# Substitutions in a nanobody against a Klebsiella HutD/Ves family protein

Target, a HutD/Ves family protein from Klebsiella: DAPFLWRASIATLQADGPFSPFPGVDRVITLLAGRPLRLRGEEIDHPLALWQPWAFPGEWELSSVGIVEPGLDFNVMTQRGR

Starting nanobody, numbered sequentially along the chain: QWQLVESGGGLVQAGGSLRLSCTASGFTFSLDAMGWYRQTAGNEREWVAAILRDGSTYYADSVKGRFTISRDNAKNTVYLQMNSLKPEDTAVYYCAAFHVNNRNPLDISIYWGQGTPVTVSS

All structures and binding effects described here are computed predictions, not experimental measurements.

## Tyr58Phe/Pro105Val

What happens when the binder's CDR2 Tyr58 loses its hydroxyl and CDR3 Pro105 becomes valine?

Prediction: Binding is reduced. In the parent sequence, Tyr58 rests against target Ile10 and Pro105 against target Phe4. The mutant cannot be placed reliably on the target, so its contacts offer no explanation, and neither substitution is kept.

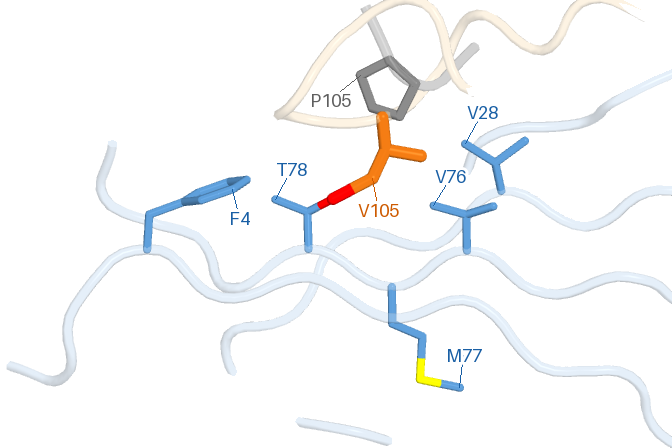
Pro105Val, with the old side chain gray, the new one orange, and target Phe4, Val28, Val76, Met77 and Thr78 blue. The close-ups each come from a single predicted structure, whose polar contacts are dashed; the text goes by what most predictions agree on, which may be fewer bonds.

## Asp32Phe/Pro105Tyr

How do aromatic rings fare at CDR1 position 32 and CDR3 position 105?

Prediction: Affinity decreases sharply. Asp32 originally meets target Trp6, and Pro105 target Phe4. With no dependable pose for the mutant, neither ring can be singled out, and the parent sequence stands.

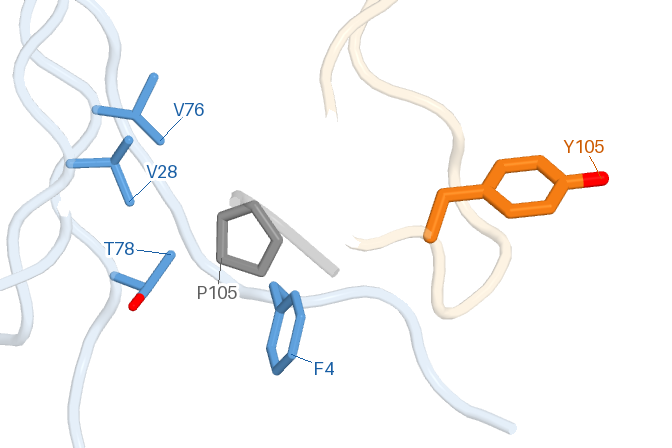
Pro105Tyr laid onto the parent's pose, with target Phe4, Val28, Val76 and Thr78.

## Ala96Met/Ala97Met

What follows from lengthening both alanines at the base of CDR3 to methionine?

Prediction: Binding is improved, and this mutant becomes the parent sequence. Neither alanine has a persistent target contact; Met96 only grazes target Leu32, and Met97 still has none.

Elsewhere, binder Tyr37 gains a hydrogen bond and packing with target Trp51, binder Phe98 reaches target Thr30, and binder Leu106 leaves target Ala55. The methionines may act indirectly by repositioning neighbouring side chains, though their contributions cannot be separated.

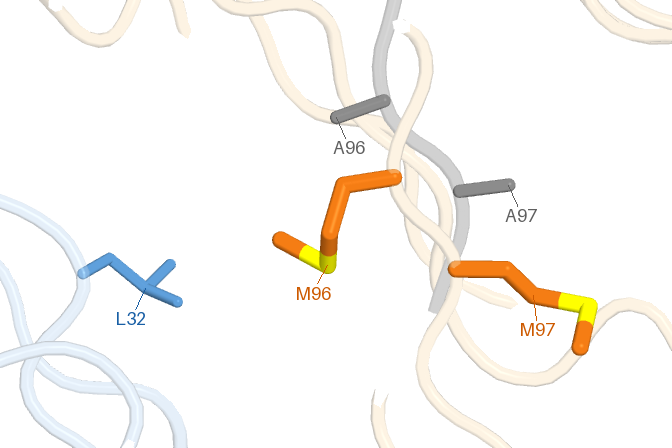
Ala96Met/Ala97Met with target Leu32.

## Phe98Leu/Ile108Phe

What if CDR3 gives up a ring at position 98 and acquires one at 108?

Prediction: Affinity decreases, so the pair is set aside. Leu98 keeps target Leu32 and Phe74 but loses Thr30. Phe108 retains target Pro53 while trading Val28 and Val76 for Thr30. Binder Tyr37 also loses its hydrogen bond to target Trp51, suggesting a disturbance beyond the substituted sites.

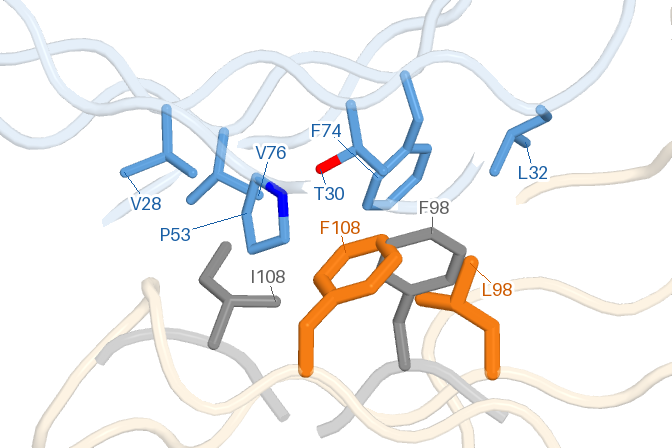
Phe98Leu/Ile108Phe with target Val28, Thr30, Leu32, Pro53, Phe74 and Val76.

## Phe98Leu

What does Phe98Leu do alone?

Prediction: Affinity increases, and Leu98 joins the parent sequence. Phenylalanine spans target Thr30, Leu32 and Phe74, whereas leucine meets only Phe74, which binder Val100 now also reaches. Binder Asp32 and Ile110 lose touch with target Trp6 and Pro53, respectively.

The smaller side chain may let CDR3 settle more closely around target Phe74. This result also points to Ile108Phe as the liability in the preceding pair.

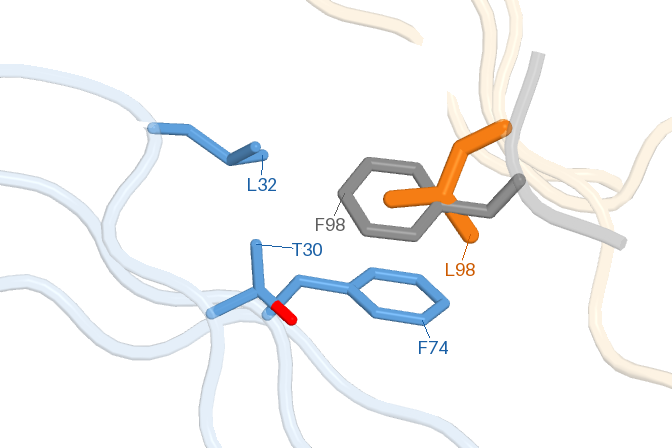
Phe98Leu with target Thr30, Leu32 and Phe74.

## Leu52Tyr

Does exchanging CDR2 Leu52 for tyrosine matter?

Prediction: Binding is essentially unchanged, and Leu52 stays. Both residues lie against target Ile10 and Phe74. Tyrosine gives up target Ser9 for Ala8, making a hydrogen bond to its backbone. That bond may merely repay the cost of taking polar groups out of water.

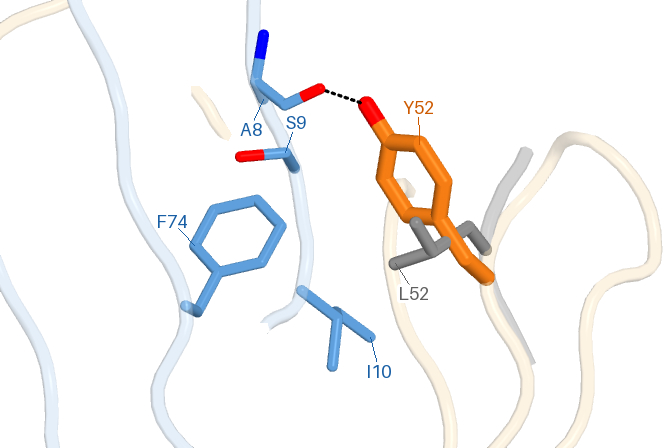
Leu52Tyr with target Ala8, Ser9, Ile10 and Phe74.

## Leu98Pro

How does CDR3 respond to proline at position 98?

Prediction: Binding is reduced, so leucine remains. Both side chains touch target Phe74, leaving the result unexplained by contacts. Proline restricts the backbone and lacks an amide hydrogen, which may suit the start of this loop poorly.

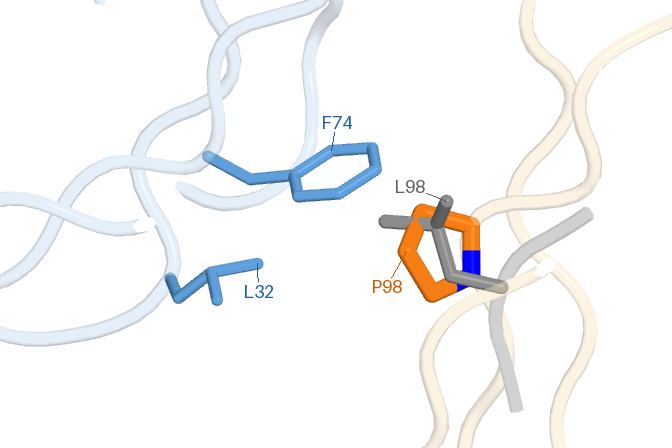
Leu98Pro with target Leu32 and Phe74.

## Pro105Trp

What is the effect of tryptophan at CDR3 position 105?

Prediction: Affinity decreases, and proline is retained. In the current parent sequence, Pro105 sits against target Trp6 and Thr78. Tryptophan keeps these and adds target Leu5, but binder Leu106 separates from target Asp26 and Thr78. The large ring may gain its reach at its neighbour's expense.

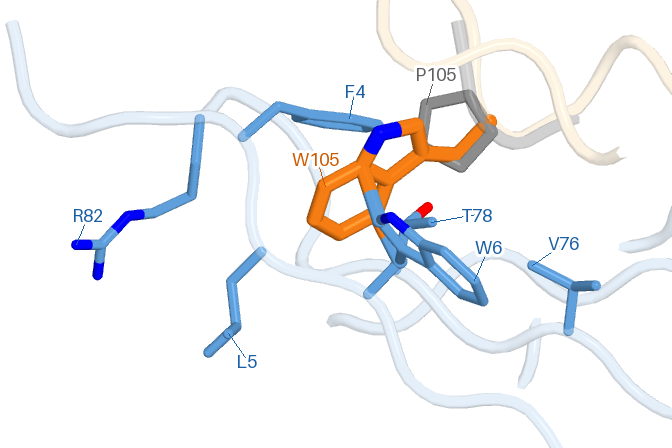
Pro105Trp with target Phe4, Leu5, Trp6, Val76, Thr78 and Arg82.

## Ala33Trp/Pro105Met

What comes of pairing tryptophan at CDR1 position 33 with methionine at 105?

Prediction: Binding is greatly reduced, and both substitutions are dropped. Ala33 contacts target Phe74, while Trp33 instead meets target Ile10 and Leu32. Binder Leu52 loses target Phe74 too. Met105 gives up target Trp6 and Thr78 without finding a lasting partner. Crowding near target Phe74, a looser CDR3, or both could be responsible.

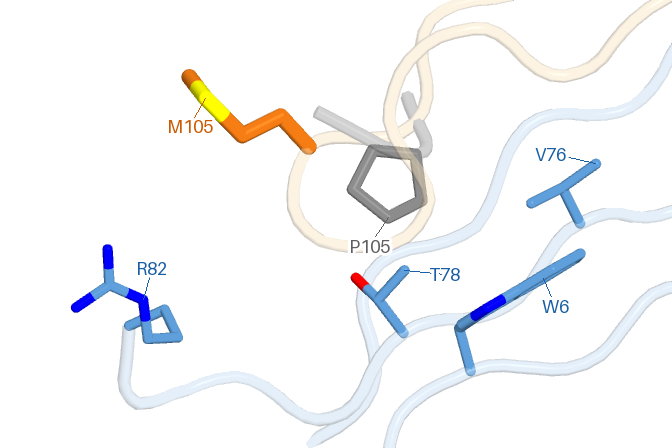
Pro105Met with target Trp6, Val76, Thr78 and Arg82.

## Val100Leu

What does one extra carbon do at CDR3 position 100?

Prediction: Affinity decreases, leaving the parent sequence as it is. Valine fits among target Trp6, Phe74 and Val76; leucine loses Phe74, and the binder shifts. Binder Ala33 also leaves target Phe74, and binder Tyr37 loses its hydrogen bond to target Trp51. Leucine's longer shape probably fits this site less well.

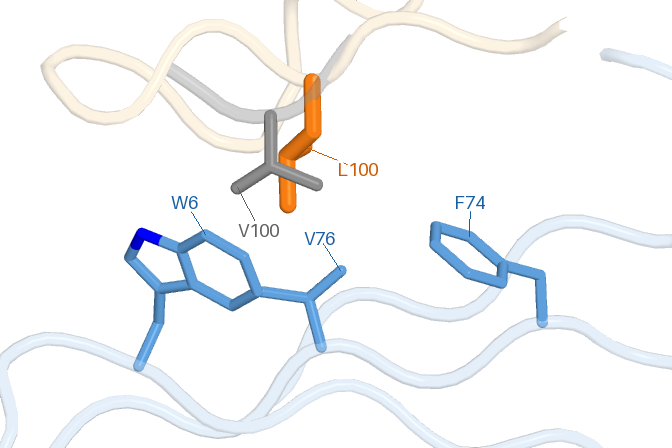
Val100Leu with target Trp6, Phe74 and Val76.

## Val100Thr

How does threonine, similar in shape but polar, compare with Val100?

Prediction: Binding is strongly reduced, and valine stays. Threonine holds target Val76 but loses Trp6 and Phe74. Because a hydroxyl replaces a methyl with little change in size, these aromatic residues appear to need a nonpolar partner.

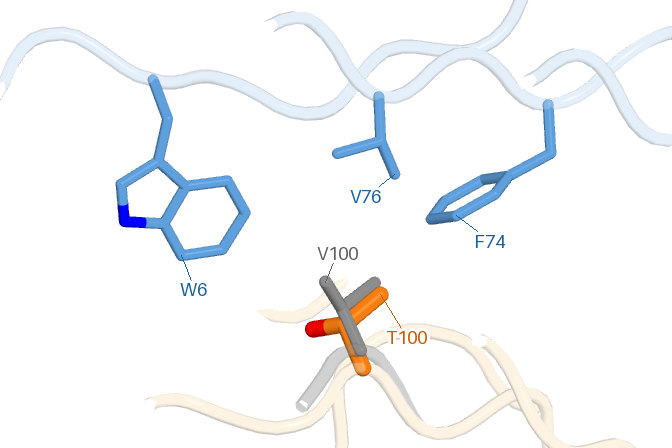
Val100Thr with target Trp6, Phe74 and Val76.

## Ile108Met

What if branched Ile108 in CDR3 becomes flexible methionine?

Prediction: Affinity decreases, and the substitution is discarded. Isoleucine nestles against target Val28, Pro53 and Val76, while methionine moves to target Thr30 and Phe74. Binder Pro105 loses target Trp6, and the hydrogen bond from binder Tyr37 to target Trp51 disappears. Compact branching may help keep the loop seated.

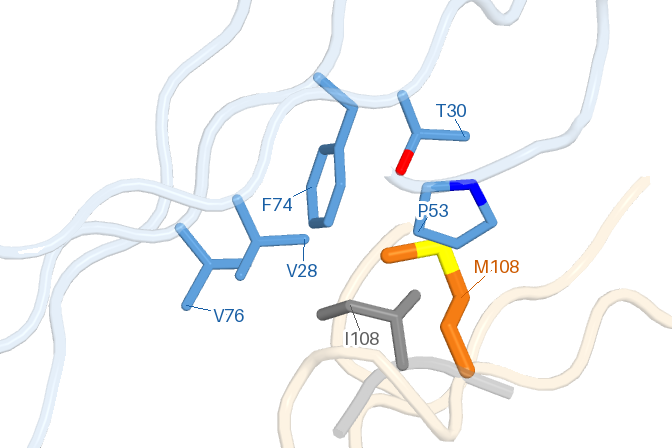
Ile108Met with target Val28, Thr30, Pro53, Phe74 and Val76.

## Ile108Tyr

How does tyrosine fare at the same position?

Prediction: Affinity decreases steeply, so Ile108 remains. Like phenylalanine earlier, tyrosine touches target Thr30 and Pro53 but abandons Val28 and Val76. Binder Leu106 loses target Asp26 and Thr78, and binder Tyr37 again loses its hydrogen bond to target Trp51. A broad ring seems unable to reproduce isoleucine's fit against the target valines.

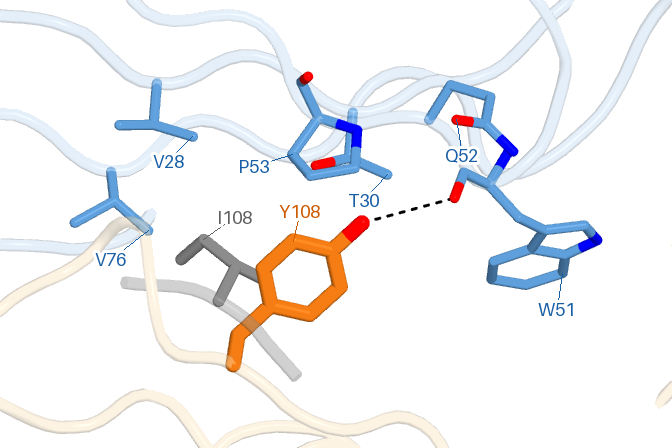
Ile108Tyr with target Val28, Thr30, Trp51, Gln52, Pro53 and Val76.

## Asn102Pro

What happens when proline constrains CDR3 at position 102?

Prediction: Binding is about the same, and asparagine is kept. Either residue only brushes target Trp6, suggesting a peripheral site whose backbone tolerates proline.

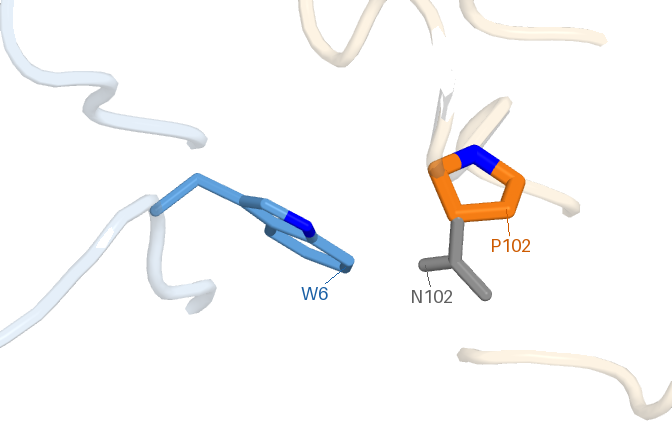
Asn102Pro with target Trp6.

## Asn102Ala

What if Asn102 is trimmed to alanine?

Prediction: Binding is effectively unchanged, and the parent sequence stands. Alanine, like asparagine, makes only glancing contact with target Trp6, so the side-chain amide probably contributes little.

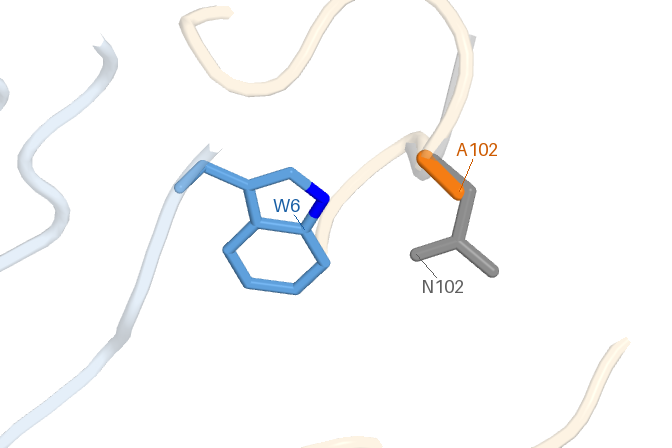
Asn102Ala with target Trp6.

## Leu98Pro/Ile108Leu

How does proline at 98 behave alongside leucine at 108 in CDR3?

Prediction: Binding is reduced, and neither substitution is carried forward. Pro98 still meets target Phe74. Leu108 preserves target Val28, Pro53 and Val76 and adds Phe74, which binder Val100 loses. Since Leu98Pro alone already reduces predicted binding, the effect of Ile108Leu remains unresolved.

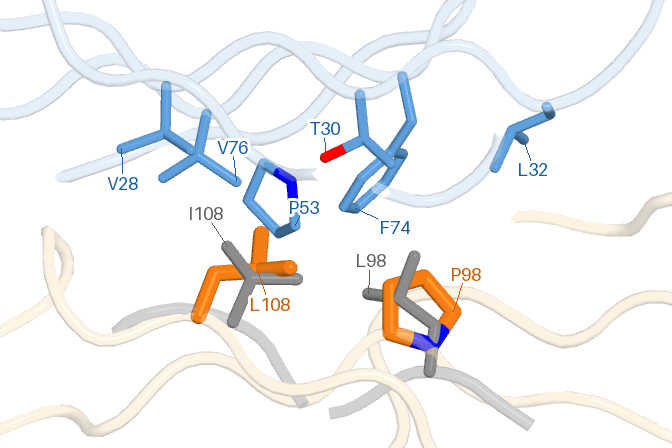
Leu98Pro/Ile108Leu with target Val28, Thr30, Leu32, Pro53, Phe74 and Val76.

## Tyr58Trp

What does a larger aromatic side chain do at CDR2 position 58?

Prediction: Affinity increases, and Trp58 is adopted. Tyrosine lies against target Ile10; tryptophan keeps that contact and extends to target Leu72. Its wider ring plausibly covers more of the hydrophobic surface these strand residues form.

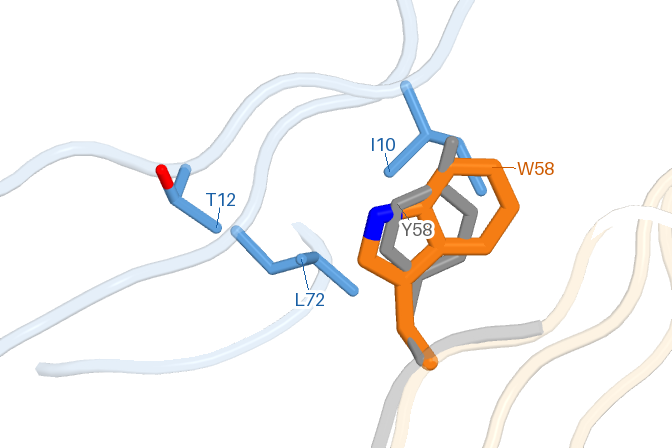
Tyr58Trp with target Ile10, Thr12 and Leu72.

## Tyr58Trp/Ala96Met/Ala97Met/Phe98Leu

These substitutions together give the best design, with predicted binding greatly improved over the starting nanobody.

Final sequence: QWQLVESGGGLVQAGGSLRLSCTASGFTFSLDAMGWYRQTAGNEREWVAAILRDGSTWYADSVKGRFTISRDNAKNTVYLQMNSLKPEDTAVYYCMMLHVNNRNPLDISIYWGQGTPVTVSS

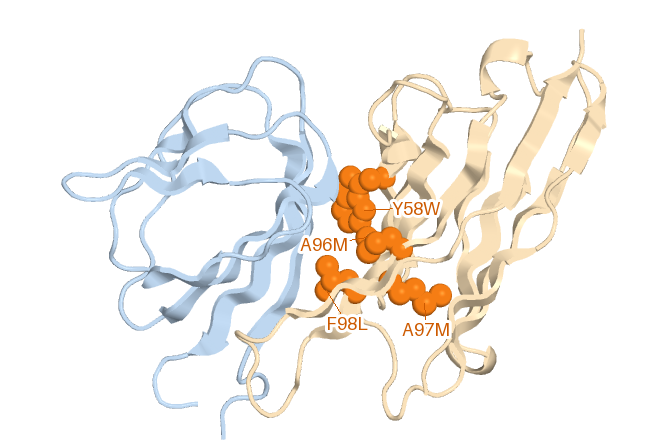
The final complex, with the target pale blue, the binder pale orange and the Tyr58Trp/Ala96Met/Ala97Met/Phe98Leu side chains as orange spheres.

## What this target wants from a binder

The predictions favor closely fitted, mostly nonpolar side chains across the target's strands. Binder Ala33, Leu52, Leu98 and Val100 surround target Phe74, with leucine preferred to phenylalanine at 98 and compact, nonpolar valine preferred at 100. Branched Ile108 fits target Val28, Pro53 and Val76, while binder Pro105 and Leu106 cover the area around target Thr78.

Large rings are favored on the flanks: binder Trp58 over target Ile10 and Leu72, binder Trp47 against target Ala33 and Leu72, and binder Tyr37 and Trp112 at target Trp51. Tyr37 also supplies hydrogen bonds to target Trp51 and the Leu32 backbone. The binder's Met96 and Met97 are favored as a pair, and position 102 appears tolerant.

The predictions argue against proline at binder position 98, a longer or polar residue at 100, and methionine or aromatic rings at 108. They also favor keeping Pro105, although only its tryptophan substitution is tested alone, and suggest caution with bulk at 33, which appears only in a double mutant.